Antibody Fv against an Anaerolineaceae LuxR-type HTH domain: mutant notes

The binder covers a patch made mostly of helix surface, with a neighbouring loop and the tail end of the chain at its edges. The patch is mixed: leucines give it greasy ground, arginines and glutamates bring charge of both signs, and a tyrosine and several glutamines add polar groups. The target is an HTH luxR-type domain-containing protein from Anaerolineaceae, and domains of this family typically bind DNA in bacterial transcription regulators. Nobody has measured binding here: the structures and the effects described are all output from a structure prediction model.

Target sequence: MTQSCLQTTHRNSTLSPAKKTTLTRRQYQCLQLTAAGLTANAIAHRLEISERMVRAHLRDARLRLDARSTAEAVYLALKQNLLE

The binder is an antibody Fv. Its residues carry the prefix H: (heavy chain) or L: (light chain) and are numbered straight along each chain, not by an antibody scheme. Residues without a prefix belong to the target.

Starting design: VH: QVQLVQSGAEVKKPGESVKVSCKASGYTFTFYEMHWVRQAPGQGLEWMGWIIPEDDATQYNEKFKGRVTITADKSTSTAYMELSSLRSEDTAVYYCARLSIALDYWGQGTTVTVSS VL: DIQMTQSPSSLSASVGDRVTITCKASQNIFKFLAWYQQKPGKAPKLLISSATRLQSGVPSRFSGSGSGTDFTLTISSLQPEDFATYFCQQELGQRLTFGQGTKVEIK

Structure prediction before any mutation:
Amino acid sequence: MTQSCLQTTHRNSTLSPAKKTTLTRRQYQCLQLTAAGLTANAIAHRLEISERMVRAHLRDARLRLDARSTAEAVYLALKQNLLE
Amino acid sequence: QVQLVQSGAEVKKPGESVKVSCKASGYTFTFYEMHWVRQAPGQGLEWMGWIIPEDDATQYNEKFKGRVTITADKSTSTAYMELSSLRSEDTAVYYCARLSIALDYWGQGTTVTVSS
Amino acid sequence: DIQMTQSPSSLSASVGDRVTITCKASQNIFKFLAWYQQKPGKAPKLLISSATRLQSGVPSRFSGSGSGTDFTLTISSLQPEDFATYFCQQELGQRLTFGQGTKVEIK
Repeated sequence: MTQSCLQTTHRNSTLSPAKKTTLTRRQYQCLQLTAAGLTANAIAHRLEISERMVRAHLRDARLRLDARSTAEAVYLALKQNLLE
Repeated sequence: QVQLVQSGAEVKKPGESVKVSCKASGYTFTFYEMHWVRQAPGQGLEWMGWIIPEDDATQYNEKFKGRVTITADKSTSTAYMELSSLRSEDTAVYYCARLSIALDYWGQGTTVTVSS
Repeated sequence: DIQMTQSPSSLSASVGDRVTITCKASQNIFKFLAWYQQKPGKAPKLLISSATRLQSGVPSRFSGSGSGTDFTLTISSLQPEDFATYFCQQELGQRLTFGQGTKVEIK
């Protein structure tokens, strides 16, 4: 009885993040530079894109990682071996 | 299985144009940049440009500015590179390559020969 | 644009040798650096991304190191199938650039 409840929860893994944990190049770069301590403005300068675009990439990275904050996104990405 | 399959070899005369296709399969085409890289005989790799298929944003190597156009057809998951006003120096193998973190999958290459 | 300078341009080595190839960026590219292997008549093959991350299926004798402007690809014990041309490439800018390549030949 207890095992079936846990297995049912785990079997909803068709909603797993395998597809959602694939970061785009810009999502990866923005998150990696955030982990290196750069602000959104500094990232925008280095990547030659607008600060608005940096914030959009970080938001999309959070959504793909199912993270509630950019700090959590960095943590989850490191745990999933998506960052250095 | 990610695959990038390019169109066949082309023989052109100076002044003509060439359009190379790159059909992608095995992944979500709109999630990744598609890059074009060429290699003249005995030479290194030369980046030509990229496209983001989701919104058709492009960036080009300024060496080719005005002569190169990169496009994508989302309905067929196919990227195209067109090089106009061909010169003998444009004789090369042209590759498409998908960018994830790096250029992780490459097409087989398309040989374009420009001779008078 | 970010210039990438490889050295040496070519080298001769024997099976079993330790081979070191360097790549220098004209500005800080953090860890946004990839290494590729190319054999004659073939497309390049990704070996290492993010300066140090070995691609799946690439033998562990390959390793990458460095950050900032100075990067190294090392082959700890050269094998017959490793005679090829190697390219570094910066991944940071909107416009990608490759190093000029390093040809590794049989001595």

In the starting model, H:E33 formed a salt bridge with R25, H:L99 lay against R25, and H:I101 sat on Y28. On the light chain, L:F30 and L:F32 covered the helix around L33, L:S50 hydrogen-bonded to Y28, and L:R53 formed a salt bridge with E84 near the target's C-terminus. The backbone of L:E91, L:L92 and L:G93 hydrogen-bonded to R25 and Q29.

The first mutant carried H:L99I, in the third heavy-chain loop. It gave a predicted gain and became the working design. Leucine had rested against R25, and isoleucine did the same. The two side chains are equally greasy and equal in size, differing only in branching, so the contacts do not explain the improvement.

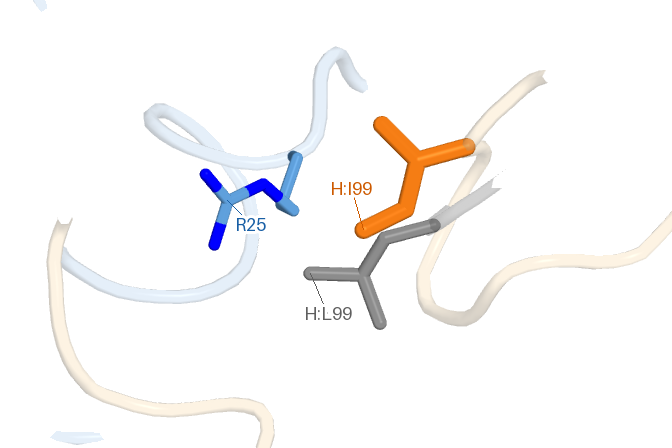
H:L99I beside target R25, with the old side chain in gray, the new one in orange and the target residue in blue. Only one of the repeated predictions is pictured each time, with dashes for its possible hydrogen bonds; a bond that most other predictions lack is treated as absent in the text.

The next mutant tested L:R53W, in the second light-chain loop. The change is predicted to weaken binding and was dropped. Arginine had paired with E84 and hydrogen-bonded to the backbone of N81. Tryptophan covered more of the surface, touching Y28, L82, L83 and E84, and still hydrogen-bonded to E84. What it could not supply was a positive charge opposite that glutamate, which probably mattered more than the added area.

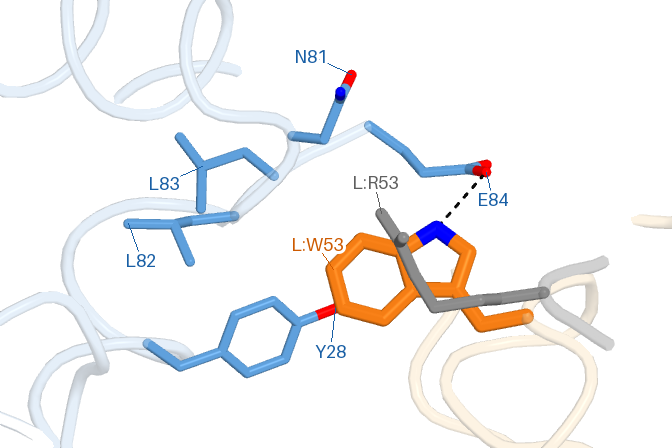
L:R53W with target residues Y28, N81, L82, L83 and E84.

Two changes in the first light-chain loop came together in the following mutant, L:N28S and L:F30V. The result was a predicted loss, and neither was kept. Position 28 only grazed R46 before and after. At position 30, phenylalanine had covered L33 and L38, whereas valine made only slight contact with L33 and R46. The smaller side chain probably left greasy surface uncovered, though the mutant cannot separate the two changes.

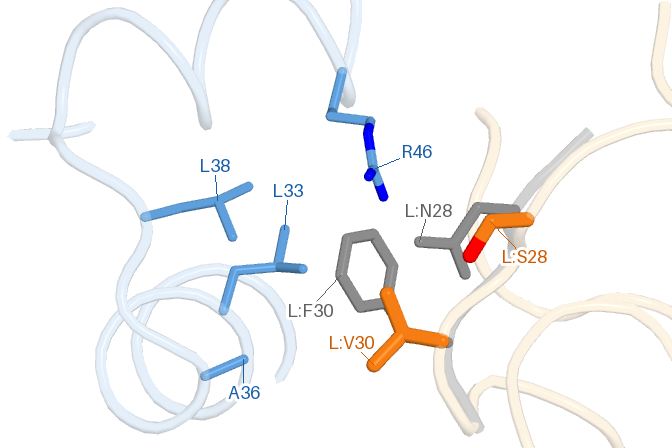
L:F30V and L:N28S with target residues L33, A36, L38 and R46.

H:I101Y was then paired with L:L92I, one change in each chain's third loop. Together they are predicted to strengthen binding, and both entered the working design. H:I101 had touched Y28 alone; the tyrosine kept that contact, added L82 and hydrogen-bonded to the backbone of L82. L:I92 gained contact with R46 and stayed on L47, but its backbone hydrogen bond to Q29 disappeared. Tyrosine's mix of ring and hydroxyl suits a spot offering both greasy and polar partners, so it may account for much of the gain, but the pair was not tested apart.

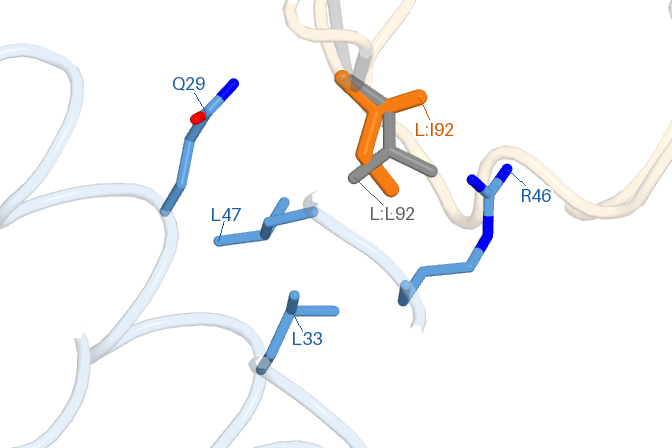
L:L92I with target residues Q29, L33, R46 and L47.

Next came three changes at once: H:S100D, H:Y101I and L:Q94W. Binding is predicted to be far weaker, and the working design stayed as it was. H:I101 kept Y28 but lost L82 and the hydrogen bond there. H:D100 merely brushed K20 and R25, forming no salt bridge with either. L:W94 did hydrogen-bond to E48, and the backbone of L:I92 regained its bond to Q29, yet H:F31 let go of T22, L23 and T24. Losing the tyrosine's polar contact is one likely contributor among the three changes.

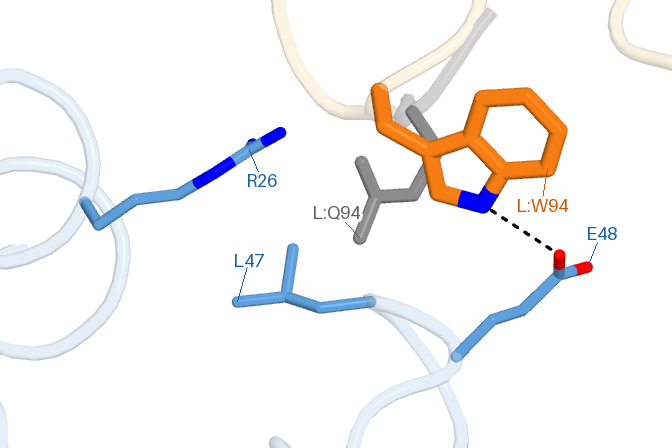
L:Q94W with target residues R26, L47 and E48, the old binder laid onto the new pose.

H:Y32K, in the first heavy-chain loop, was tested alone. It brought a predicted loss and was not carried forward. The tyrosine had only grazed T22; the lysine found no lasting partner, and its neighbour H:F31 lost T22, L23 and T24. A charged side chain with nothing to pair with is a poor fit beside a greasy contact, which may be why the loop gave way.

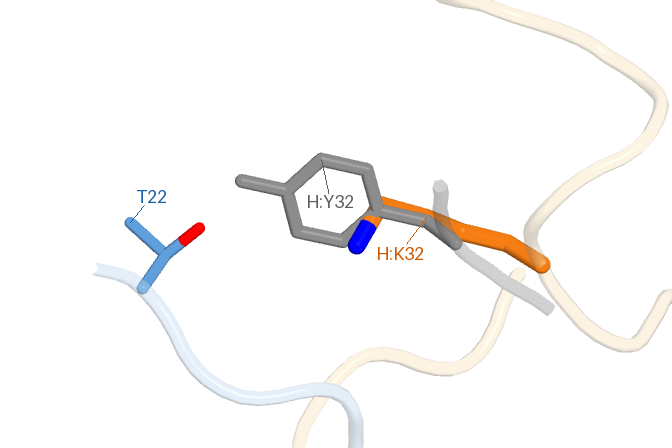
H:Y32K with target residue T22.

Another single change, L:S50L, went into the second light-chain loop. Binding is predicted to weaken, so serine stayed. It had hydrogen-bonded to Y28 while resting on E84. Leucine touched both residues but could not form the hydrogen bond, and a greasy side chain gains little against a charged glutamate.

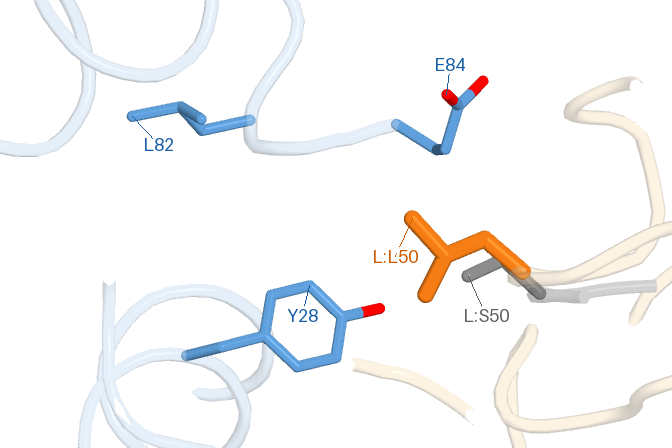
L:S50L with target residues Y28, L82 and E84.

L:N28W returned to a position seen earlier, in the first light-chain loop. This mutant showed a predicted gain and became the working design. Asparagine had offered only a backbone hydrogen bond to R46; tryptophan lay against both R46 and L33. Nearby, L:F30 picked up Q32 and A36 but left L38, while L:I92 lost R46 and L:G93 lost its backbone bond to R25. The large aromatic side chain probably repaid those losses, since such rings pair well with both arginine and leucine.

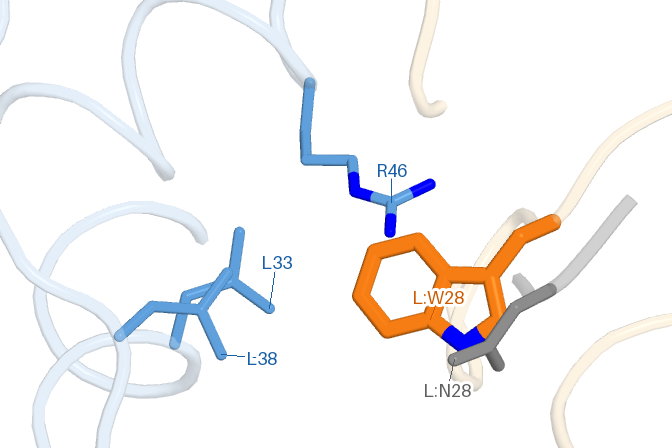
L:N28W with target residues L33, L38 and R46.

H:Y32L put a different side chain at heavy position 32. Predicted binding was essentially unchanged, and the working design kept its tyrosine. The old side chain grazed T22, and leucine only brushed L23 and T24 instead. L:G93 regained its backbone bond to R25, with no visible benefit. Set beside the lysine mutant, this suggests that the position tolerates an uncharged side chain and does not need an aromatic one.

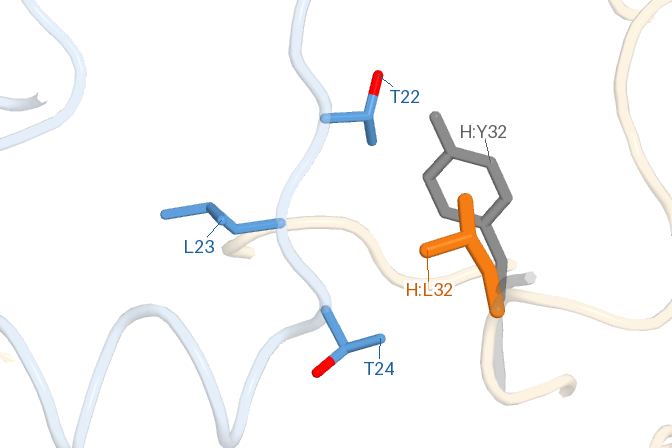
H:Y32L with target residues T22, L23 and T24.

The mutant after that joined H:Y101W to L:K31Y. It is predicted to bind far more weakly, and both changes were left out. H:W101 still covered Y28 and L82 but lost the hydrogen bond to the backbone of L82. L:K31 had made no steady contact, whereas L:Y31 reached Q32 and E84 and hydrogen-bonded to Q32. Even so, H:F31 lost T22, L23 and T24. Tryptophan may be too bulky for the space tyrosine filled, although the light-chain change could share the blame.

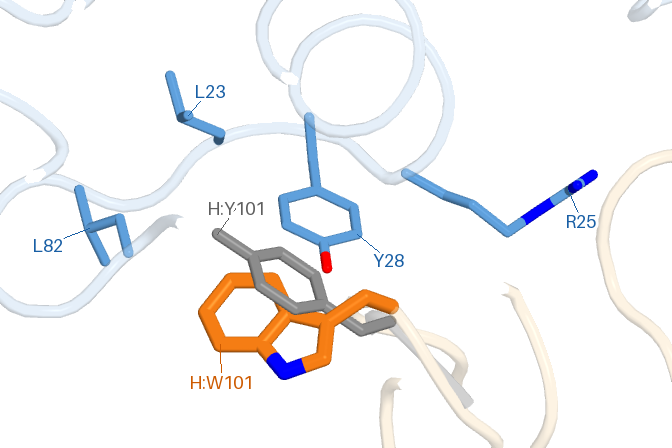
H:Y101W with target residues L23, R25, Y28 and L82.

Three changes were combined in H:E54Y, L:T52S and L:E91S. The set gave a predicted gain and became the working design. H:E54 had touched nothing steadily, while the tyrosine settled on L6. L:T52 had only grazed E84, and L:S52 made no lasting contact. L:S91 kept the backbone hydrogen bonds to R25 and Q29, and L:G93 bonded to R25 again. The new aromatic contact with a leucine is the plainest candidate for the gain, but no mutant isolated it.

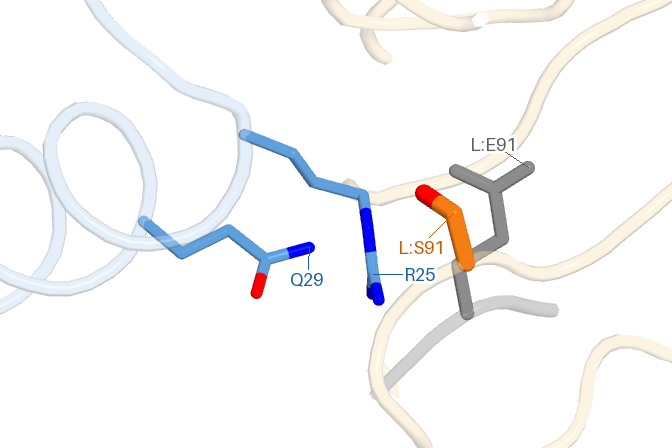
L:E91S with target residues R25 and Q29.

H:I52A shortened a side chain in the second heavy-chain loop. The change is predicted to weaken binding, and isoleucine was retained. It had rested on Q3; alanine reached nothing steadily. The simplest inference is that the smaller side chain gave up useful buried surface.

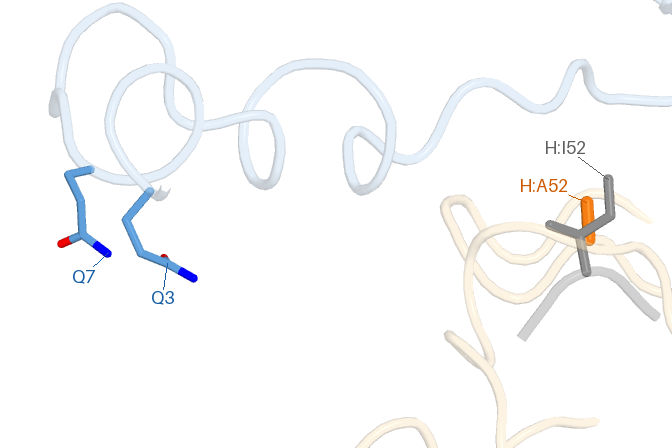
H:I52A with target residues Q3 and Q7.

H:F31Y and L:R53K were tried together. A large predicted loss followed, and neither change was adopted. H:F31 had touched T22, L23, T24 and R64, with a backbone hydrogen bond to Q7; H:Y31 lay against K20 instead. L:K53 stayed near E84 but lost both the salt bridge and the hydrogen bonds to the backbone of N81 and L83. The added hydroxyl may sit badly where phenylalanine was buried, and lysine offers fewer hydrogen bonds than arginine, but the two effects cannot be divided.

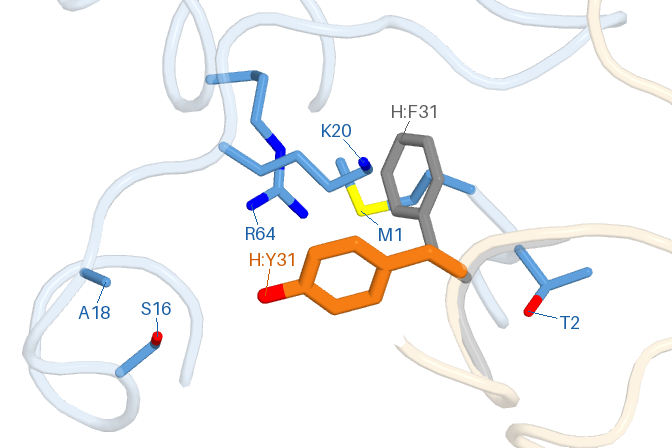
H:F31Y with target residues M1, T2, S16, A18, K20 and R64, the old binder laid onto the new pose.

H:A57H and L:S91K formed the next pair. Predicted binding fell sharply, and the working design was left alone. The model could not settle on a placement for this mutant, so there are no reliable new contacts to compare. Before, H:A57 had brushed T2 and Q3, and the backbone of L:S91 had bonded to R25 and Q29. A lysine beside R25 would put like charges together, which may have contributed.

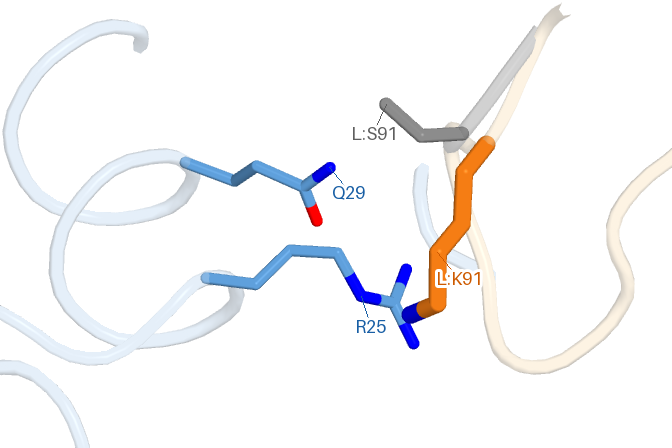
L:S91K with target residues R25 and Q29, the variant laid onto the earlier design's pose.

L:W28N restored the starting residue at light position 28. It produced a predicted loss, so tryptophan stayed. Asparagine only grazed R46, where tryptophan had rested. L:F30 moved onto R46 but left A36, and L:Q94 gained contact and a backbone hydrogen bond with E48. Those additions evidently did not replace the large aromatic surface, in keeping with the gain when tryptophan first went in.

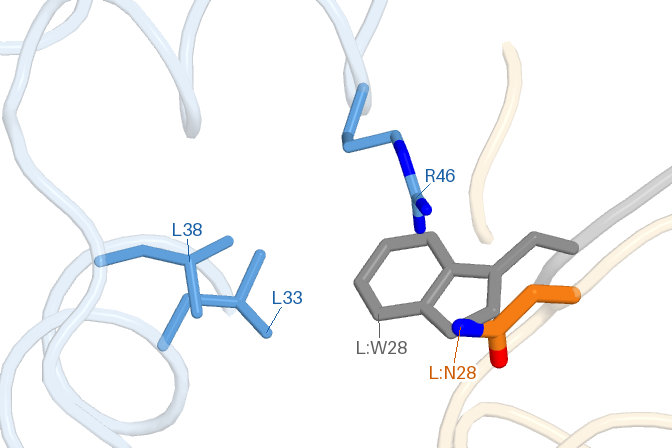
L:W28N with target residues L33, L38 and R46.

The best design overall was therefore the mutant that brought in H:E54Y, L:T52S and L:E91S, on top of H:L99I, H:I101Y, L:L92I and L:N28W. Its predicted gain over the starting design is large, and the model is confident of the interface.

Final design: VH: QVQLVQSGAEVKKPGESVKVSCKASGYTFTFYEMHWVRQAPGQGLEWMGWIIPYDDATQYNEKFKGRVTITADKSTSTAYMELSSLRSEDTAVYYCARISYALDYWGQGTTVTVSS VL: DIQMTQSPSSLSASVGDRVTITCKASQWIFKFLAWYQQKPGKAPKLLISSASRLQSGVPSRFSGSGSGTDFTLTISSLQPEDFATYFCQQSIGQRLTFGQGTKVEIK

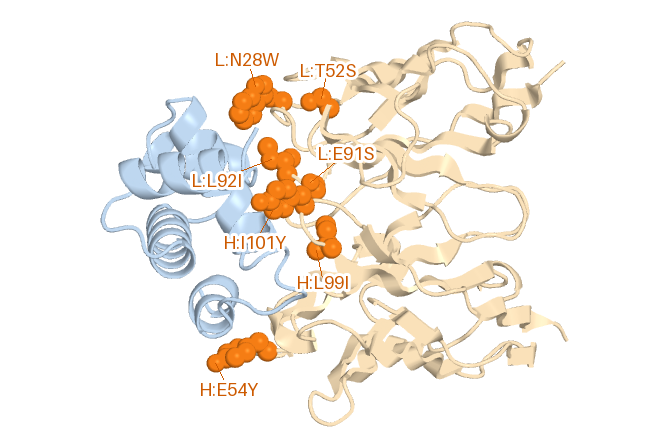
The whole final complex, with the target in pale blue, the binder in pale orange and the side chains that differ from the start as orange spheres.

For this target, the predictions favor aromatic side chains over the greasy parts of the patch. L:28 wants tryptophan against R46, the best-supported lesson here because it held in both directions. L:30 seems to want phenylalanine on the helix around L33, and H:31 phenylalanine around L23, though each was tested only alongside another change. H:101 appears to want tyrosine, which touches Y28 and L82 and also hydrogen-bonds; isoleucine and tryptophan both did worse, again in company. H:Y54 on L6 is promising but unisolated.

Polar and charged positions need closer matching. L:53 favors arginine, facing E84 and the backbone near it: tryptophan did worse alone, and lysine did worse in a pair. L:50 favors a small polar serine beside Y28. H:E33 pairs with R25 in the final model, but was never varied. H:52 wants a greasy side chain long enough to reach Q3, and H:99 favors isoleucine over leucine for reasons the contacts do not show.

The things to avoid are an unpaired lysine at H:32, where leucine was tolerated, and greasy replacements that give up a hydrogen bond or salt bridge at L:50 or L:53. Lysine at L:91, close to R25, also looks risky, though it was tried only together with H:A57H. More contact did not always mean stronger predicted binding; keeping the right partner often seemed to count for more.